Q: The target is an ACB domain-containing protein from Ditrysia, possibly just one domain of it: MSLDEQFSKVSTSVRNWKTTPSNDENLALYSLYKQATIGDVNIAEPSGMVENAKFKAWSGRKGISQDDAKKQYIDLAEKLAPKYA

The starting binder is a nanobody: EVQLVESGGGLVQPGGSLRLSCAASGFDDPYYYISWVRQAPGKGLEWIGRINADGIARYNPSLKSLVTISRDNSKNTLYLQMNSLRAEDTATYYCARGDLIFAKNPYGTDGLQYWGQGTTVTVSS

Co-folded model of the target and the binder:
């Protein structure tokens, strides 16, 4: 299974876990997902509490390559799966 | 920008069926869900159910046997199929988008950020 195929399968599974991870765990997963799929943050800092939190988490991944972000996403998801899957 | 447009409302006889559509655009990642919500005249909002970017639906238990929520990714469209319609199903029907990351109570109308204009369904003889 290629890295891209594994990332796609794992990320779909995470969004459909039985139990919702904490906000911090979800932001960690979300930020790696954005870094993996888009790369470095490419939007201006938004207003709004939710949108700003998502932006700051994604900005914190700046410089991580898309492939490395995919690997890190998969590793984090596997670590969290026993608690939430 | 997120945009949601409902269609397919109209007059239907009791016992009939109707499929509503929600044309949806402006999504740049899968961390959202779309809910169907209705409001009968003079009543509050009632959550019908939701569907996520991966096509997994969740339903209000009291309506689960009467409705089906689906999506067609090739058309960027969500559907609400309603069967065995009754006069009490007369309402304005909305699709609305919520955030999946911070969804502490995802089975309701709280936290829905973007709303369509609504489509009206009238169930009458």

Where does it sit on the target?

A: On a largely helical surface. Everything said here about binding, from contacts to outcomes, comes from computed structures rather than measurements. Numbering runs sequentially along each chain, without an antibody scheme.

The binder's CDR1 loop lies against target Arg15, Tyr30, Tyr33, Lys34 and Tyr73. CDR2 meets target Thr12, Arg15 and Asn16, while CDR3 reaches from target Arg15 across Asn23, Asn26, Leu27 and Tyr30 to Val50 and Lys54. The starting nanobody is the working design, and changes are kept only when they improve on the working design.

Q: What does D29Y in CDR1 do?

A: The design is predicted to bind far worse. The binder's Asp29 rests against target Lys34 and forms a salt bridge with it. Tyrosine removes the negative charge and adds a bulky ring. Either could matter, but the new complex cannot be modelled with confidence, so its contacts are unknown.

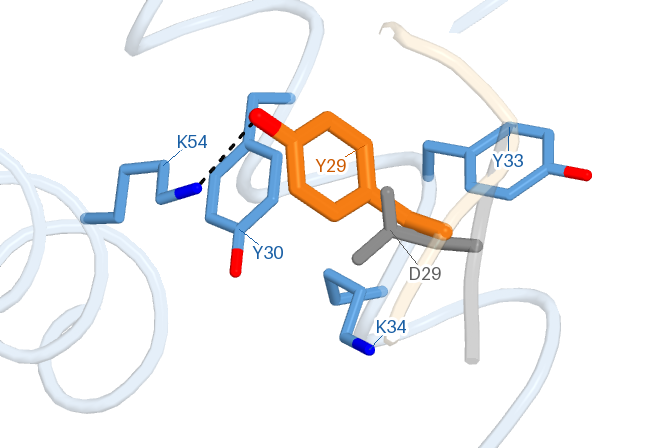
D29Y with target Tyr30, Tyr33, Lys34 and Lys54, showing the old side chain in gray, the new one in orange and the target's residues in blue. Dashes in these pictures mark polar contacts in a single prediction; some don't hold up in repeat predictions, and the text doesn't count them.

Q: And P30Y, next door?

A: Predicted binding is far worse. The binder's new tyrosine lies against target Arg15 and Tyr33, as Pro30 does, but binder Asp29 leaves target Lys34 and pairs with target Lys54. Proline restricts the backbone, so it may help hold the loop in a favorable shape.

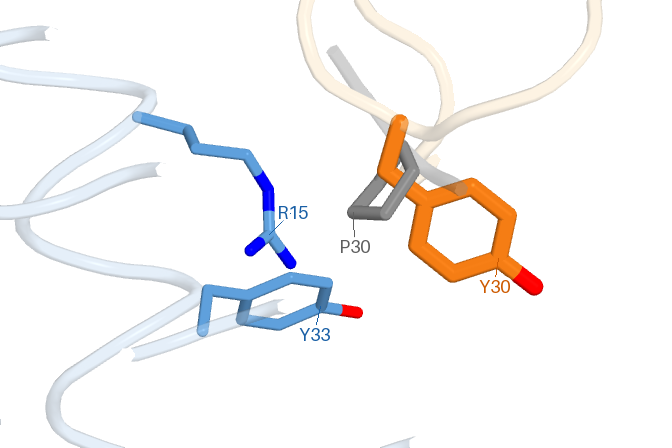
P30Y beside target Arg15 and Tyr33.

Q: What about I101N in CDR3?

A: This design is predicted to bind worse. The binder's Ile101 nestles among target Asn26, Leu27, Tyr30 and Lys54, and its backbone hydrogen-bonds to that Asn26. Asparagine gives all this up for contact and a hydrogen bond with target Thr20. Binder Leu100 leaves target Arg15 and takes over much of the vacated patch, which suggests that this surface prefers a nonpolar side chain.

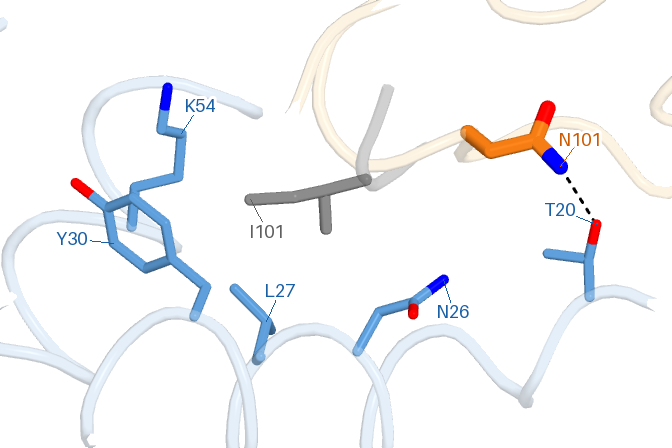
I101N with target Thr20, Asn26, Leu27, Tyr30 and Lys54.

Q: What happens with P30E/D54W?

A: It is predicted to bind far worse. In CDR2, binder Asp54 touches target Thr12, pairs with Arg15 and hydrogen-bonds to Asn16; tryptophan merely leans on Arg15. Binder Glu30 abandons the proline's contacts to pair with target Lys34, while binder Asp29 switches to target Lys54. Either disruption could be responsible.

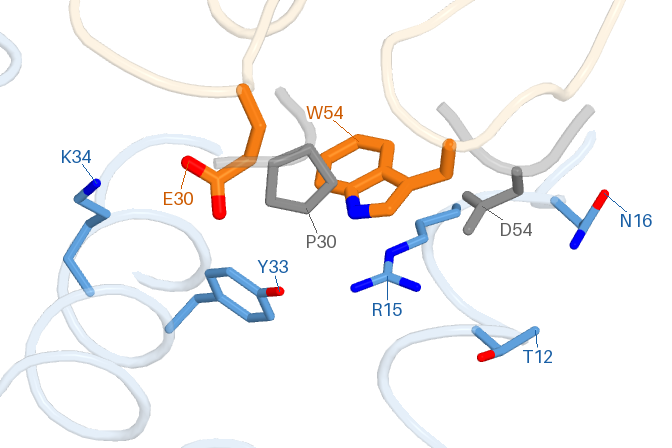
P30E/D54W with target Thr12, Arg15, Asn16, Tyr33 and Lys34.

Q: How does I56V/A103D fare?

A: It is predicted to bind better and becomes the working design. In CDR2, binder position 56 only grazes target Asn16, whether it holds isoleucine or valine. In CDR3, Ala103 has no consistent contact, and aspartate there just brushes target Thr20. These contacts do not explain the gain, and neither change can be credited alone.

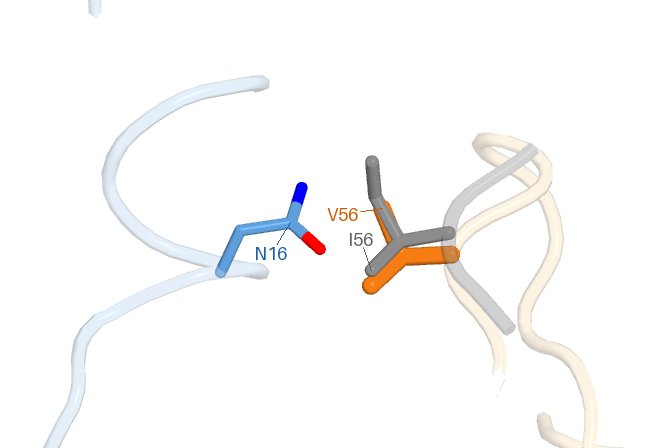
I56V near target Asn16.

Q: And D99E/Y114N, both in CDR3?

A: The pair is predicted to bind worse. Binder Glu99 keeps the aspartate's contact with target Val50 and its salt bridge to Lys54. Binder Tyr114 hydrogen-bonds to target Glu51, whereas the shorter asparagine makes no lasting contact. The cost could come from that loss or from the longer acid at 99.

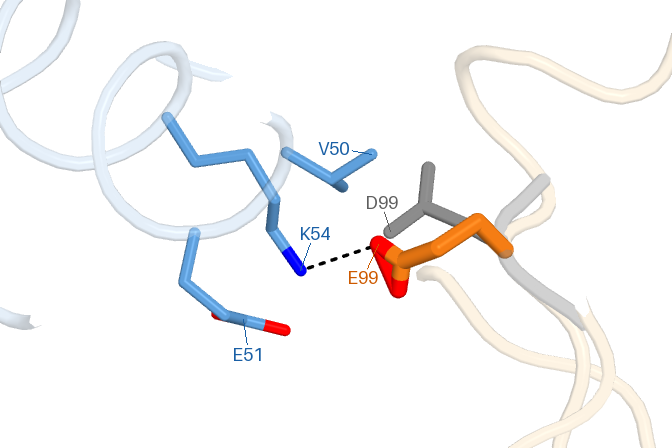
D99E with target Val50, Glu51 and Lys54.

Q: What comes of D28Q/P30Q/N52H/D103T?

A: Far worse predicted binding. Binder Asp28 and Asp103 only skim the target, but Pro30 sits against target Arg15 and Tyr33, and binder Asn52 hydrogen-bonds to target Asn16. Those two positions are the likelier causes, though the new complex is too uncertain to show what is lost.

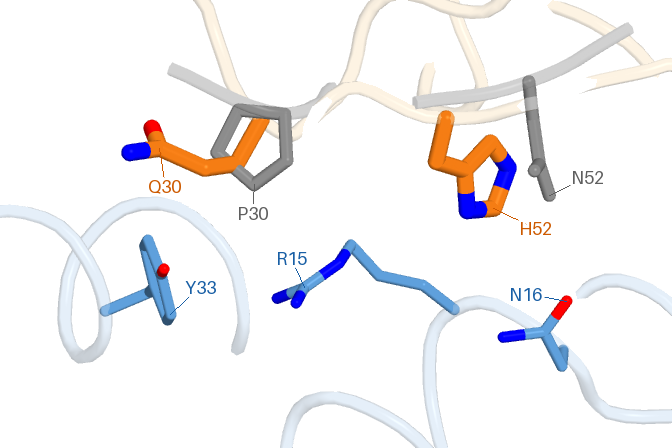
P30Q/N52H with target Arg15, Asn16 and Tyr33.

Q: What about D29L?

A: This is predicted to bind far worse, with no reliable placement of the binder. Leucine is closer to aspartate in size than tyrosine is, yet it cannot form the salt bridge with target Lys34 either. That points toward lost charge more than added bulk.

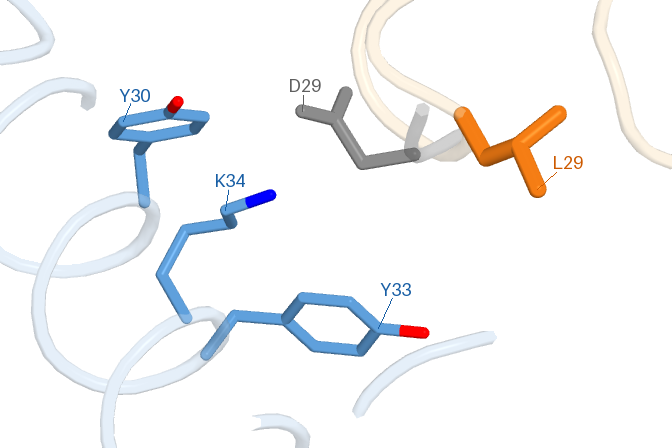
D29L beside target Tyr30, Tyr33 and Lys34.

Q: What does I101V do?

A: The design is predicted to bind better, so Val101 joins the working design. Valine keeps the backbone hydrogen bond to target Asn26 and the contacts with Asn26, Leu27, Tyr30 and Lys54. Binder Asp99 now also presses against target Lys54, and binder Phe102 reaches target Ala53. A nonpolar side chain one carbon smaller may let the loop settle closer.

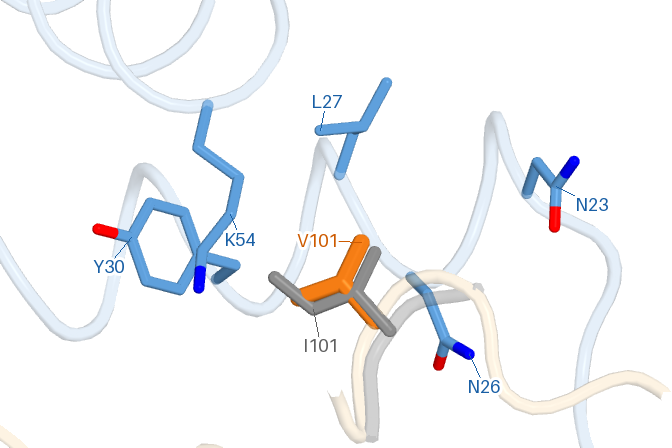
I101V among target Asn23, Asn26, Leu27, Tyr30 and Lys54.

Q: How about P30V/Y31E/V101I/D103S?

A: Together they are predicted to bind far worse. Binder Tyr31 lies against target Arg15, Tyr30 and Tyr33 and hydrogen-bonds to Tyr73. Glutamate retains only Tyr30 of these and pairs with target Lys54. The other changed positions keep their contacts, although Ile101 undoes the previous gain, and binder Asp99 loses its packing against target Val50 and Lys54. Losing the ring is a plausible cause, but it is not isolated.

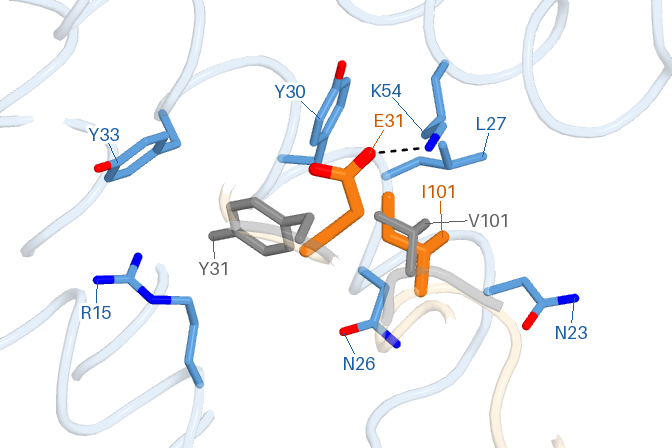
Y31E/V101I with target Arg15, Asn23, Asn26, Leu27, Tyr30, Tyr33 and Lys54.

Q: And K104R/G108S/Q113L/Y114D, all in CDR3?

A: Predicted binding is better, and all four enter the working design. Binder Lys104 hardly reaches target Asn23, while arginine, with more hydrogen-bond donors, bonds to Asn23 and the Pro21 backbone and rests on Ser22. Binder Leu113 touches target Val50 as glutamine does, and position 108 stays out of contact. Binder Asp114 gives up the tyrosine's hydrogen bond to target Glu51, which now pairs with binder Arg97. Arg104 looks a likely contributor, but the credit belongs to the set.

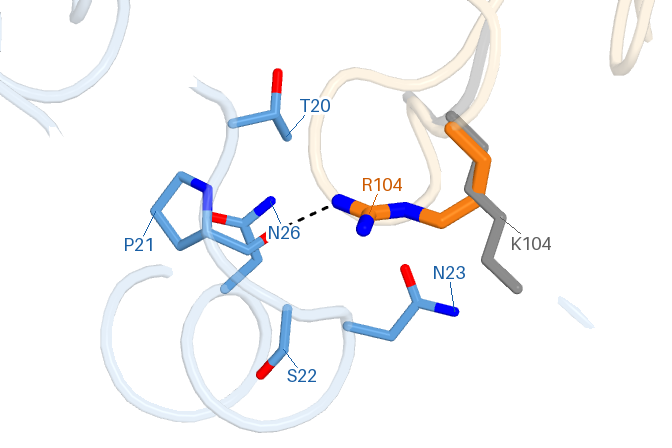
K104R with target Thr20, Pro21, Ser22, Asn23 and Asn26.

Q: What is the effect of L100V?

A: It is predicted to bind worse. Binder Leu100 lies along target Arg15, and its backbone now hydrogen-bonds to target Asn26. Valine loses both interactions and only grazes Asn26, probably because it is too short to reach the arginine.

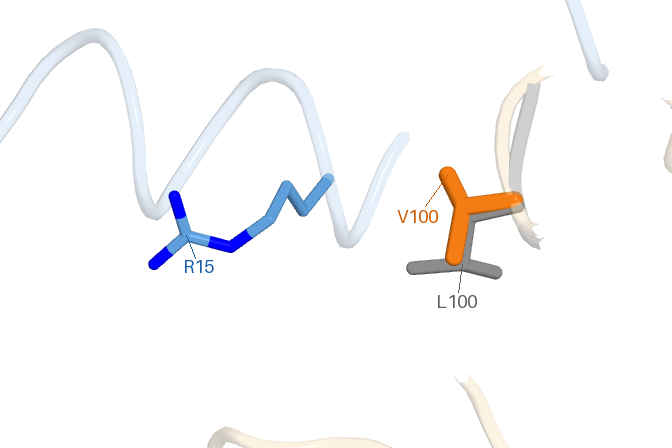
L100V beside target Arg15.

Q: And D103S by itself?

A: With serine, the design is predicted to bind worse. Binder Asp103 only brushes target Thr20 and Asn23, yet without it binder Arg104 loses both hydrogen bonds and Val101 loses contact with target Lys54. The aspartate may act indirectly, by positioning the loop and its neighboring arginine.

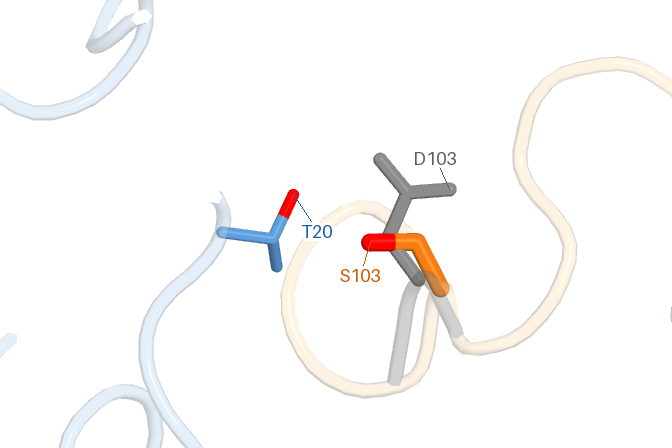
D103S near target Thr20.

Q: How does N52T/L100Y compare?

A: It is predicted to bind far worse. Binder Tyr100 keeps the leucine's contacts and adds a hydrogen bond to the backbone of target Arg15. However, binder positions 52 and 54 both lose their hydrogen bonds to target Asn16, and binder Arg104 loses its bond to target Pro21. These losses may outweigh the new bond, with either change potentially responsible.

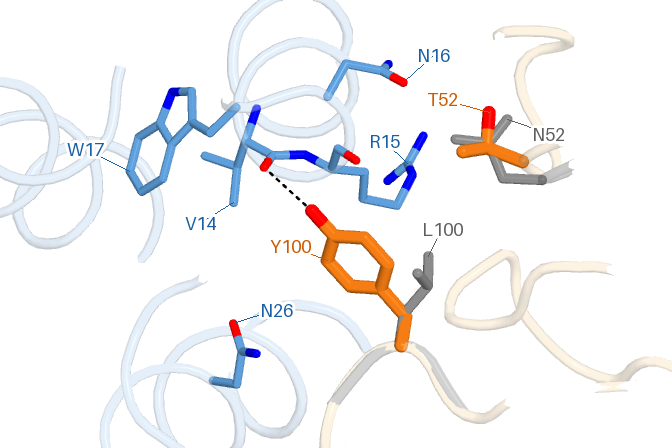
N52T/L100Y with target Val14, Arg15, Asn16, Trp17 and Asn26.

Q: What about F102G/D103A/R104K/L113Q?

A: Binding is predicted to be far worse. The ring of binder Phe102 covers target Asn23, Leu27, Val50 and Ala53, a mostly nonpolar patch that glycine cannot fill. Binder Ala103 and Lys104 make no lasting contact, while Gln113 still meets target Val50. Even binder Asp29 leaves target Lys34. Too much shifts to blame any single change.

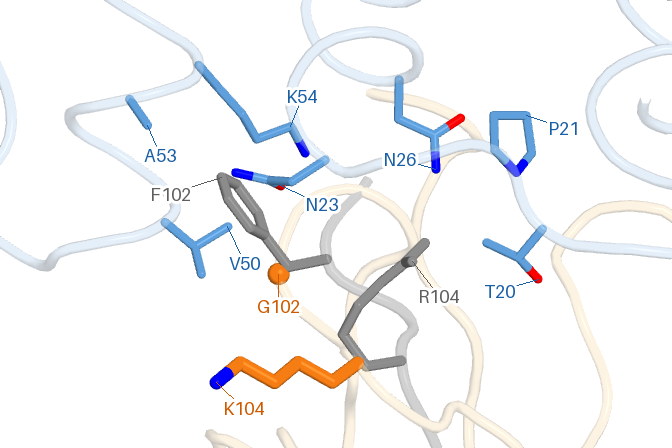
F102G/R104K with target Thr20, Pro21, Asn23, Asn26, Val50, Ala53 and Lys54.

Q: What does D29Q do?

A: The design is predicted to bind far worse. Binder Asp29 by now hydrogen-bonds to target Tyr30 as well as pairing with Lys34. Glutamine does neither and only skims target Tyr33. Since a polar, neutral replacement also fares poorly, the negative charge appears to matter.

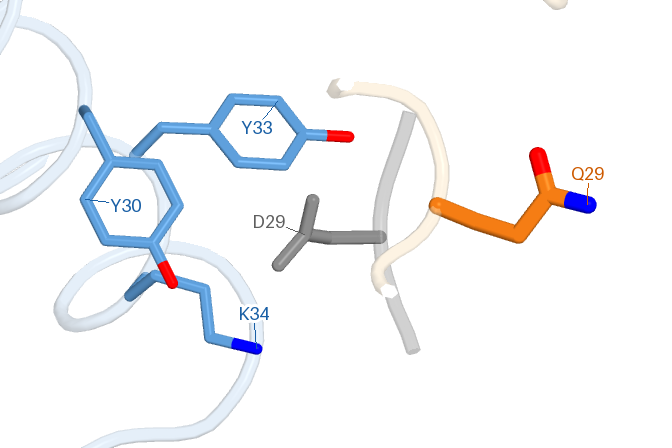
D29Q beside target Tyr30, Tyr33 and Lys34.

Q: And D103L?

A: Predicted binding is worse. Leucine makes fuller contact with target Thr20 than aspartate does, but binder Arg104 again loses both hydrogen bonds, and Leu113 leaves target Val50. As with serine, this suggests that Asp103 matters for the support it gives its neighbors.

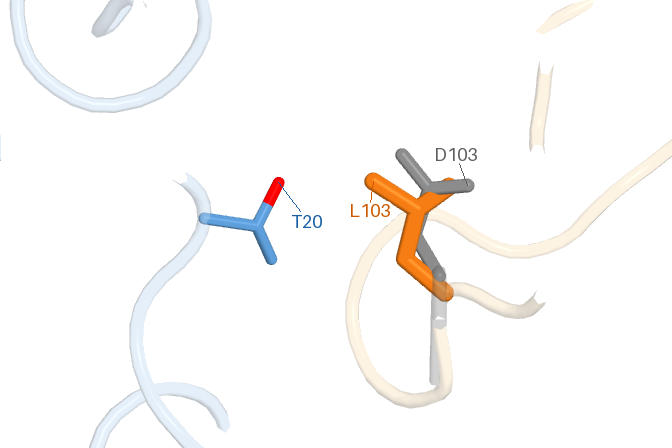
D103L near target Thr20.

Q: What happens with Y31H/D54I?

A: This pair is predicted to bind far worse. Histidine puts a smaller ring where binder Tyr31 meets target Arg15, Tyr30, Tyr33 and Tyr73. Isoleucine cannot reproduce binder Asp54's salt bridge to target Arg15 or its hydrogen bond to Asn16. No dependable model of the complex emerges, and the two effects cannot be separated.

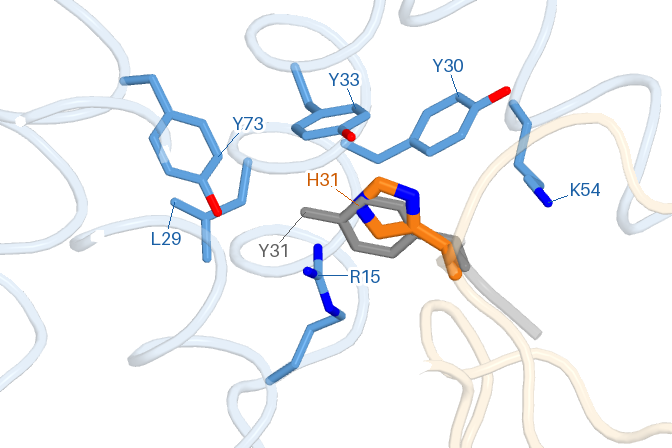
Y31H with target Arg15, Leu29, Tyr30, Tyr33, Lys54 and Tyr73.

Q: Which design comes out best overall?

A: The one carrying I56V/I101V/A103D/K104R/G108S/Q113L/Y114D. It is predicted to bind far better than the starting nanobody, and its interface is modelled with confidence. Its sequence is: EVQLVESGGGLVQPGGSLRLSCAASGFDDPYYYISWVRQAPGKGLEWIGRINADGVARYNPSLKSLVTISRDNSKNTLYLQMNSLRAEDTATYYCARGDLVFDRNPYSTDGLLDWGQGTTVTVSS

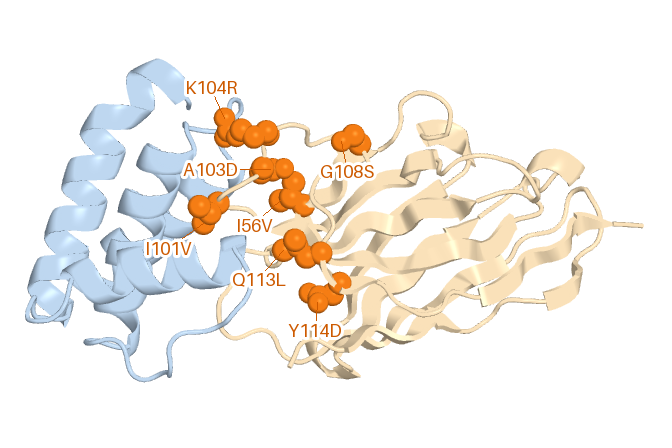
The whole final complex, with the target in pale blue, the binder in pale orange and the side chains that differ from the start as orange spheres.

Q: So what does this target want from a binder?

A: In CDR1, the predictions favor Asp29 facing target Lys34, Pro30 against target Arg15 and Tyr33, and the ring of binder Tyr31 among the target's tyrosines. In CDR2, they favor Asn52 and Asp54 as polar partners for target Asn16, with the acid also pairing with Arg15.

In CDR3, they favor Asp99 against target Lys54, then a nonpolar stretch: Leu100 long enough to reach target Arg15, a compact Val101 against target Leu27 and Tyr30, and binder Phe102 over target Leu27, Val50 and Ala53. Binder Asp103 appears to support Arg104, which bonds to target Pro21 and Asn23. The evidence is firmest at binder positions 29, 30, 100, 101 and 103, since the others change only in combination.

The predictions disfavor removing the charge at 29, replacing the proline at 30, shortening 100, making 101 polar or exchanging the aspartate at 103. They also suggest judging a new contact by what it costs the neighboring residues.